# Redesigning a minibinder against TsaE

The starting design is a 73-residue minibinder that rests its second and third helices on TsaE, a tRNA threonylcarbamoyladenosine biosynthesis protein from unclassified Acidobacteriota. All structures and binding effects here are computed rather than measured.

Target: MRPPRGSARNRSWPATSSPTSRAPSGSWSARVREALTRSEAETEALAAELAAAFQGGEVVLLSGELGSGKTVFVRGLARGVGADPEEVASPTFVLLTSYPGRLTLHHADLYRLSGNGDDRELGLEELPGPRGVLAVEWAERLSGLPWDPALALRVTLEHAGEDARRVRIEKEAA

Starting design: MDELYESYYRKFLEEGVSEEEAREFISEFRRNMERFREKTGISDEEYYRLAERLLKINLNLVARMFRRKRENQ

Co-folded model of the target and the binder:
Amino acid sequence: MRPPRGSARNRSWPATSSPTSRAPSGSWSARVREALTRSEAETEALAAELAAAFQGGEVVLLSGELGSGKTVFVRGLARGVGADPEEVASPTFVLLTSYPGRLTLHHADLYRLSGNGDDRELGLEELPGPRGVLAVEWAERLSGLPWDPALALRVTLEHAGEDARRVRIEKEAA
Amino acid sequence: MDELYESYYRKFLEEGVSEEEAREFISEFRRNMERFREKTGISDEEYYRLAERLLKINLNLVARMFRRKRENQ
Repeated sequence: MRPPRGSARNRSWPATSSPTSRAPSGSWSARVREALTRSEAETEALAAELAAAFQGGEVVLLSGELGSGKTVFVRGLARGVGADPEEVASPTFVLLTSYPGRLTLHHADLYRLSGNGDDRELGLEELPGPRGVLAVEWAERLSGLPWDPALALRVTLEHAGEDARRVRIEKEAA
Repeated sequence: MDELYESYYRKFLEEGVSEEEAREFISEFRRNMERFREKTGISDEEYYRLAERLLKINLNLVARMFRRKRENQ
């Protein structure tokens, strides 16, 4: 099979994905991926698979109810970039923590952040840098997205009964 | 070195963080940074550059949280 126009040989996103939809030519396999996970282990594995393809600069914007598995997803991201998932913990007073790996995983939890304000004053746009990845829990607390939409992913986690979760992963740019 | 963490401790106090909470933050943050340095072997220069960047962002987040509380009383 001949490669698609552009750099499709790089399988730019994510490396383990095998899309069937007609994405715009060259860059990405699918704009949206949905998965049903039936355990924390499966949610973690999905995130690890996603992050294994990361090359640096990606931003993962996590949304979902308390207890929906956002921190479990971040543990998976840590595993996928070669950081230690056991170091990923529930929120503390420290709102932004970094874990070293193949890429540095910066983990922000905005649960306690209050509504309105100019989010550019926070300085989060300085992260993650070319050798890092930024995961933001409670990203809906931000009033805008200061990052390059080509590098931003929205991840929404919803309860789907008992231990099941519906995980929706959306790429911002097409 | 101690100057960076002492400076940010005072900045947290200026934003309304209690002494106990500011002390807990700095202690936890330093532990996280020491683990990071141990695992990566980064130079002192890289360590303090990263620590200052992360402290600044954490301060901004905390300031947003505490200014809201004061404004809503």

Helix 2 runs from target Phe93 and Val94 to Pro100 and the acidic Asp84 and Glu87. Helix 3 covers target Leu95, Leu96 and the stretch from Arg112 to Leu127. Each candidate is built on and compared with the incumbent, the best design so far.

## F36K/L54M

Problem: Binder Phe36 lies against target Ser98, Tyr99, Pro100 and Thr104, and binder Leu54 against target Leu96. What does F36K/L54M do?

Solution: It is predicted to be strongly deleterious. No reliable pose emerges. Trading a well-packed ring for a charge may be costly, though L54M could contribute.

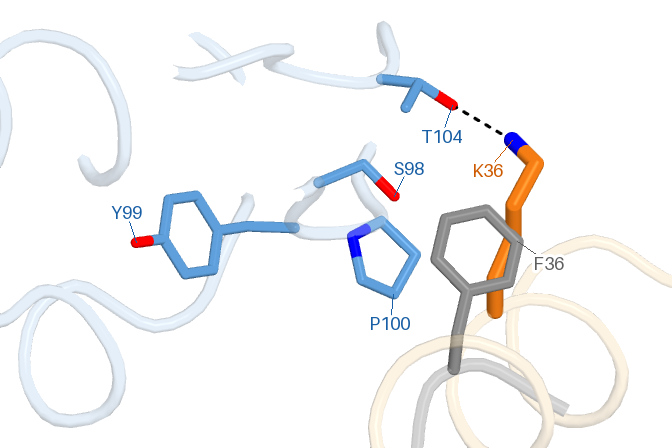
F36K with target Ser98, Tyr99, Pro100 and Thr104; old side chain gray, new one orange, target residues blue. Here and below, any dashes link polar atoms that lie close in one sampled model; the description keeps to bonds found in a majority of the models.

## F29L/T40F/N58L

Problem: Binder Phe29 touches target Val94, Thr40 touches target Pro100, and Asn58 hydrogen-bonds to the target backbone at Leu95 and Leu96. How does F29L/T40F/N58L fare?

Solution: The calculation disfavors it. The pose shifts, Leu29 loses steady contact, and Phe40 adds target Gly101. Leu58 meets target Leu95, but its side chain cannot hydrogen-bond, a plausible part of the cost.

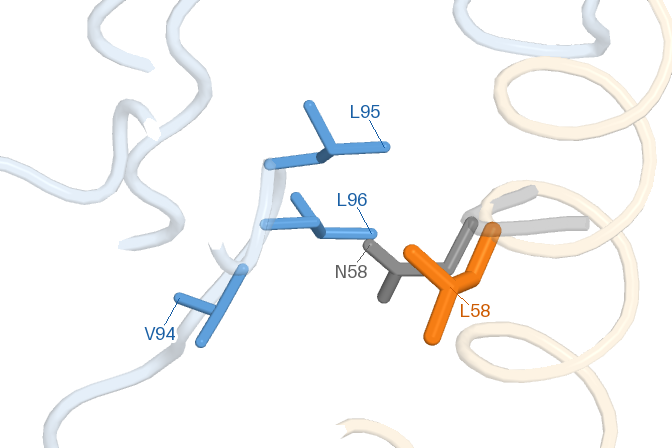
N58L with target Val94, Leu95 and Leu96.

## L61M/R68E

Problem: Binder Leu61 contacts target Leu95 and Leu122, while Arg68 touches target Ser114. What follows from L61M/R68E?

Solution: The pair is predicted to be neutral, so the incumbent stays. Met61 exchanges target Leu122 for Leu113, and Glu68 hydrogen-bonds to target Ser114. Gains and losses may cancel.

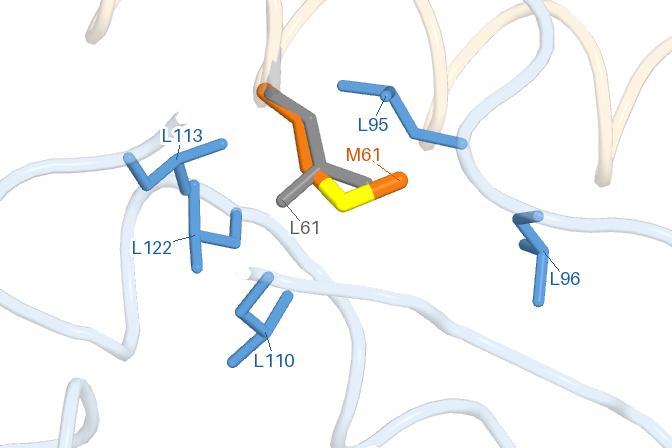
L61M with target Leu95, Leu113 and Leu122.

## F25W/N60F

Problem: Binder Phe25 covers target Phe93 and Val94. Binder Asn60 hydrogen-bonds to the target backbone at Glu121 and Leu122. How does F25W/N60F compare?

Solution: It is predicted to impair binding severely. Trp25 keeps only target Phe93, and Phe60 touches target Leu122 without hydrogen bonds. The larger rings apparently cannot replace what is lost.

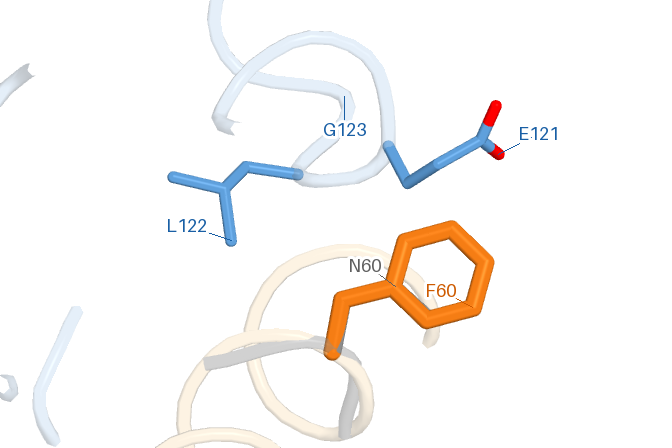
N60F with target Glu121, Leu122 and Gly123.

## F25K/N58D

Problem: F25K/N58D puts charges where binder Phe25 meets target Phe93 and Val94, and where Asn58 bonds to the target backbone. What happens?

Solution: The calculation strongly disfavors it. In a different pose, Lys25 has no stable partner and Asp58 forms a salt bridge with target Arg112. Charges probably suit neither original site, and aspartate lacks asparagine's hydrogen-bond donor.

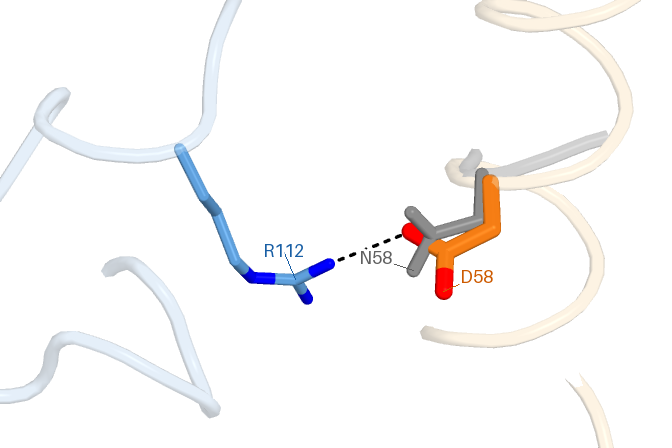
N58D with target Arg112, the old binder laid onto the new pose.

## E28M/N60G/M65E

Problem: Binder Glu28 hydrogen-bonds to target Thr92, Asn60 bonds to the target backbone, and Met65 leans on target Arg112. What is the effect of E28M/N60G/M65E?

Solution: A large loss of binding is predicted. Met28 retains only target Val94, Gly60 grazes target Leu122, and Glu65 touches target Arg112 without a salt bridge. The missing hydrogen bonds are a likely cause.

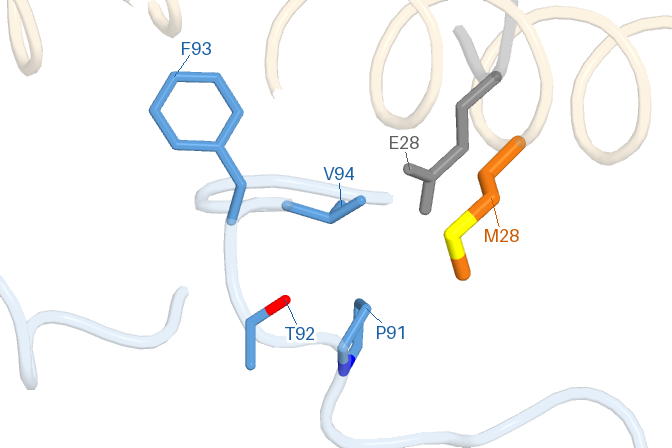
E28M with target Thr92, Phe93 and Val94.

## F36V/I57W/N60V

Problem: Binder Ile57 nestles among target Leu96, Gly123, Leu124 and Leu127, Phe36 sits by target Pro100, and Asn60 bonds to the target backbone. How does F36V/I57W/N60V perform?

Solution: This candidate is predicted to be highly deleterious. Its placement is uncertain. Tryptophan may crowd the leucines, while the valines give up an aromatic surface and a polar amide.

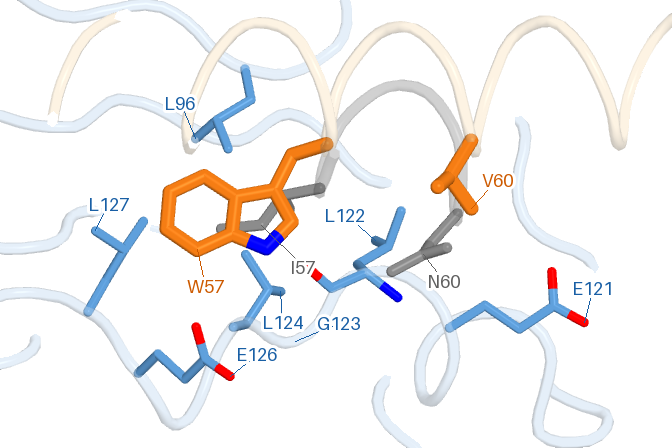
I57W and N60V with target Leu96, Glu121, Leu122, Leu124 and Leu127.

## E21S/E28Q/L54Y

Problem: Binder Glu21 touches target Phe93, Glu28 bonds to target Thr92, and Leu54 meets target Leu96. What does E21S/E28Q/L54Y bring?

Solution: It is heavily disfavored by the calculation. Without a dependable pose, contacts cannot explain why; tyrosine's bulk or the lost acids could matter.

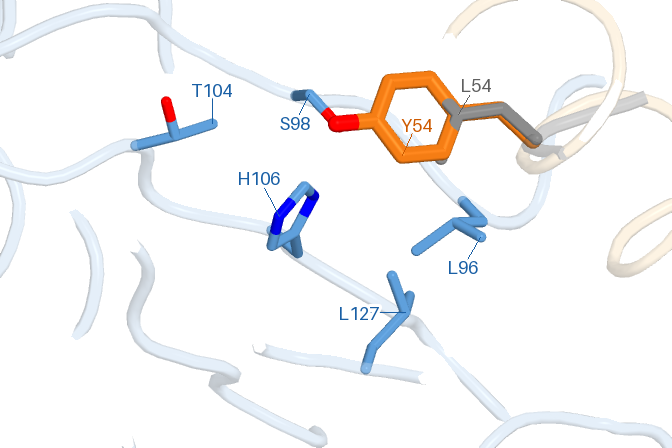
L54Y with target Leu96, Ser98 and His106, the variant laid onto the incumbent's pose.

## E21Q/K39M

Problem: Binder Glu21 rests on target Phe93, and Lys39 forms salt bridges with target Asp84 and Glu87. What does E21Q/K39M do?

Solution: Binding is predicted to suffer badly. Gln21 only brushes target Phe93, and Met39 keeps just target Pro100. The acidic patch probably needs a positive partner, although E21Q may share the cost.

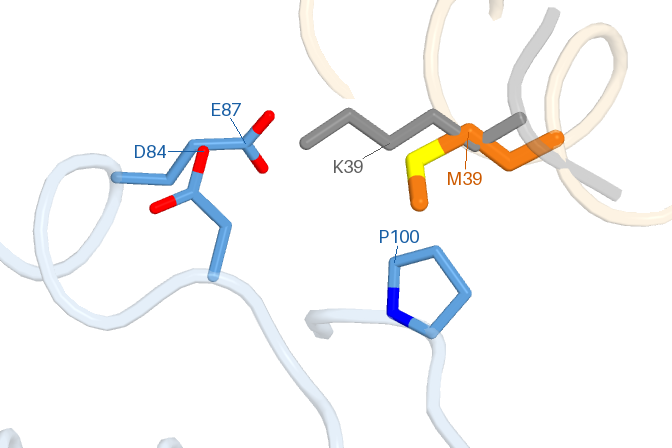
K39M with target Asp84, Glu87 and Pro100.

## E21V/E28R/L61F

Problem: Binder Glu21 and Glu28 meet target Phe93 and Thr92, respectively, and Leu61 touches target Leu95 and Leu122. How does E21V/E28R/L61F fare?

Solution: The predicted effect is strongly deleterious. No trustworthy arrangement is found. Charge reversal at 28 or crowding at 61 is conceivable, but neither is isolated.

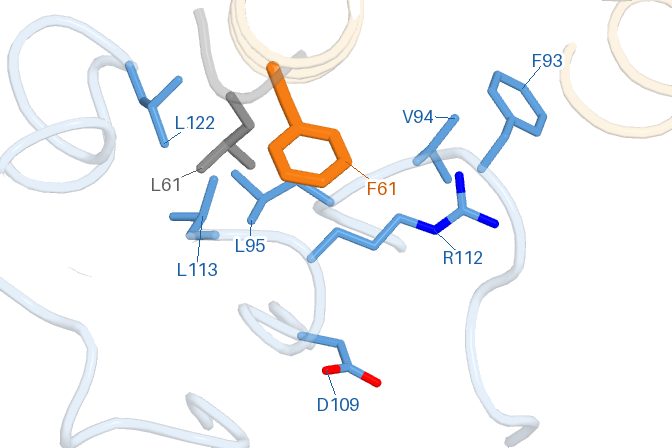
L61F with target Leu95, Leu113 and Leu122.

## R64L/R68E/N72R

Problem: Binder Arg64 touches target Leu113, Gly117 and Leu122, bonds to the Asp118 backbone and pairs with Asp119. Binder Arg68 touches target Ser114; Asn72 has no lasting contact. What about R64L/R68E/N72R?

Solution: It is predicted to improve binding and becomes the incumbent. Leu64 loses the polar links but keeps the packing. Glu68 hydrogen-bonds to target Ser114 and the backbone of Ser114, Gly115 and Gly117, while Arg72 skims target Ser114. Since R68E was neutral alongside L61M, context seems important: the shorter Leu64 may let the carboxylate approach the loop.

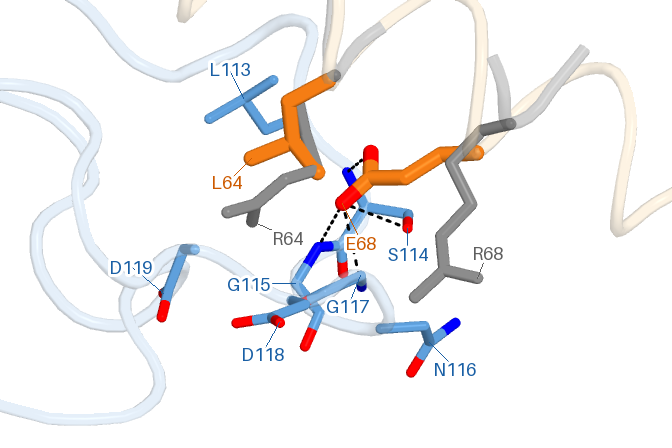
R64L and R68E with the target loop from Leu113 to Asp119.

## M65I/F66E

Problem: In the incumbent, binder Met65 contacts target Arg112 and Leu113, and Phe66 has no steady partner. What does M65I/F66E change?

Solution: The pair is predicted to be beneficial and is carried forward. Ile65 keeps the same partners, and Glu66 stays off the target. Binder Glu28 gains a bond to the target Phe93 backbone and Leu61 reaches target Leu110, while Glu68 loses target Leu113 and Gly115. These mixed changes do not clearly explain the gain.

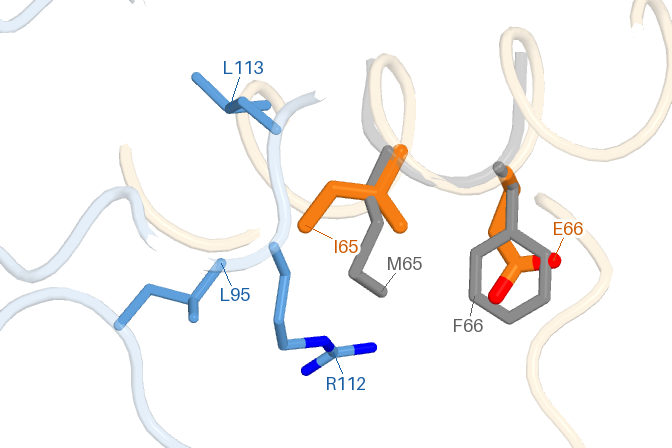
M65I and F66E with target Leu95, Arg112 and Leu113.

## L50H/L61I

Problem: Binder Leu50 makes no consistent target contact, and Leu61 now meets target Leu95, Leu110 and Leu122. How does L50H/L61I compare?

Solution: The calculation finds little difference, and the incumbent stands. His50 grazes target Ser98 and His106. Ile61 keeps the same leucines, probably because its size and chemistry match leucine's.

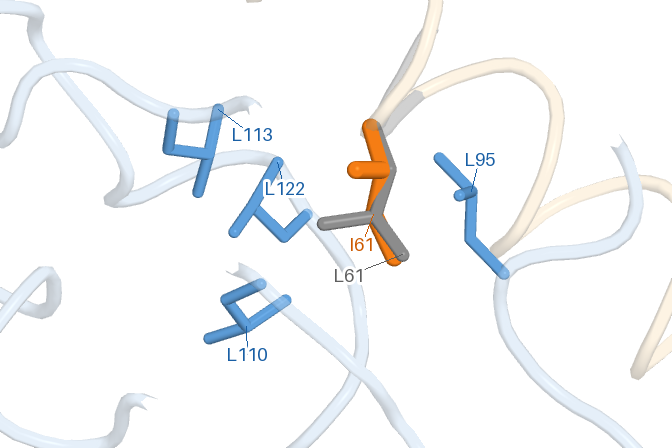
L61I with target Leu95, Leu110 and Leu122.

## N32L/R37V/L61I

Problem: Binder Asn32 touches target Thr97, Arg37 has no regular partner, and Leu61 sits among target leucines. What follows from N32L/R37V/L61I?

Solution: It is predicted to be neutral and is not kept. Leu32 switches to target Val94, Val37 stays clear, and Ile61 adds target Leu113. The exchanged packing appears roughly equivalent.

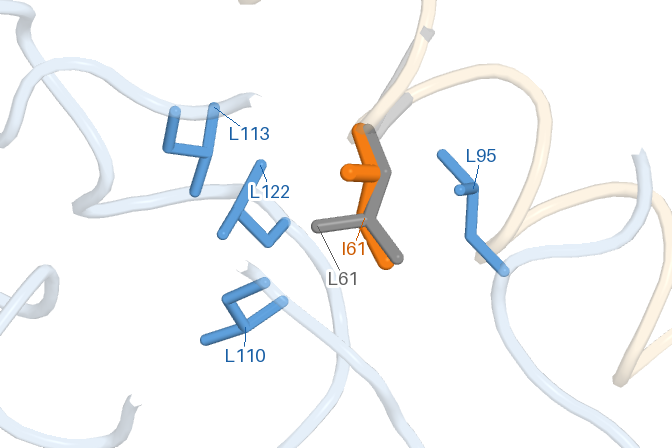
L61I with target Leu95, Leu110, Leu113 and Leu122.

## E24G/I26M/L61I

Problem: Binder Glu24 touches target Phe93, Ile26 lacks steady contact, and Leu61 faces the target leucines. What does E24G/I26M/L61I do?

Solution: Predicted binding is about unchanged, leaving the incumbent in place. Gly24 hardly reaches target Phe93, Met26 stays away, and Ile61 preserves its site's contacts. Glu24 seems to contribute little.

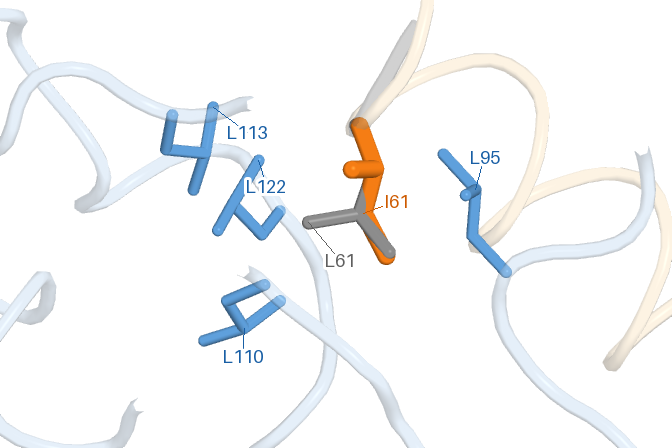
L61I beside target Leu95, Leu110 and Leu122.

## The final design

The best design carries R64L/M65I/F66E/R68E/N72R. It has a confidently modelled interface and is predicted to bind better than the start.

Final design: MDELYESYYRKFLEEGVSEEEAREFISEFRRNMERFREKTGISDEEYYRLAERLLKINLNLVALIEREKRERQ

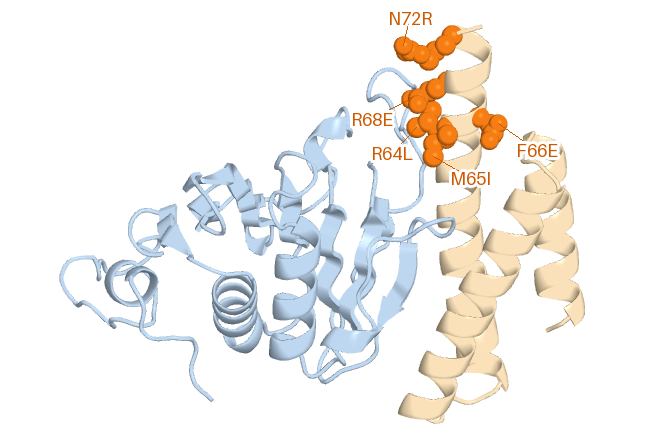
The final complex, target pale blue and binder pale orange, with changed side chains as orange spheres.

## What TsaE wants from a binder

Every candidate combines substitutions, so preferences at single positions are inferences.

On binder helix 2, the predictions favor keeping Phe25, Phe29 and Phe36 against the target surface from Phe93 to Thr104. They also favor acids at 21 and 28, near target Arg112 and Thr92, and a positive Lys39 facing target Asp84 and Glu87.

On helix 3, they favor aliphatic side chains at 54, 57 and 61 against the target's leucines, with leucine or isoleucine serving similarly at 61. Asn58 and Asn60 supply amides for the target backbone. Leu64, Ile65 and Glu68 together suit the target loop from Arg112 to Asp119.

The predictions argue against replacing either of those asparagines, putting charges in place of Phe25 or Phe36, neutralizing Lys39, or introducing aromatic rings at 54, 57 or 61.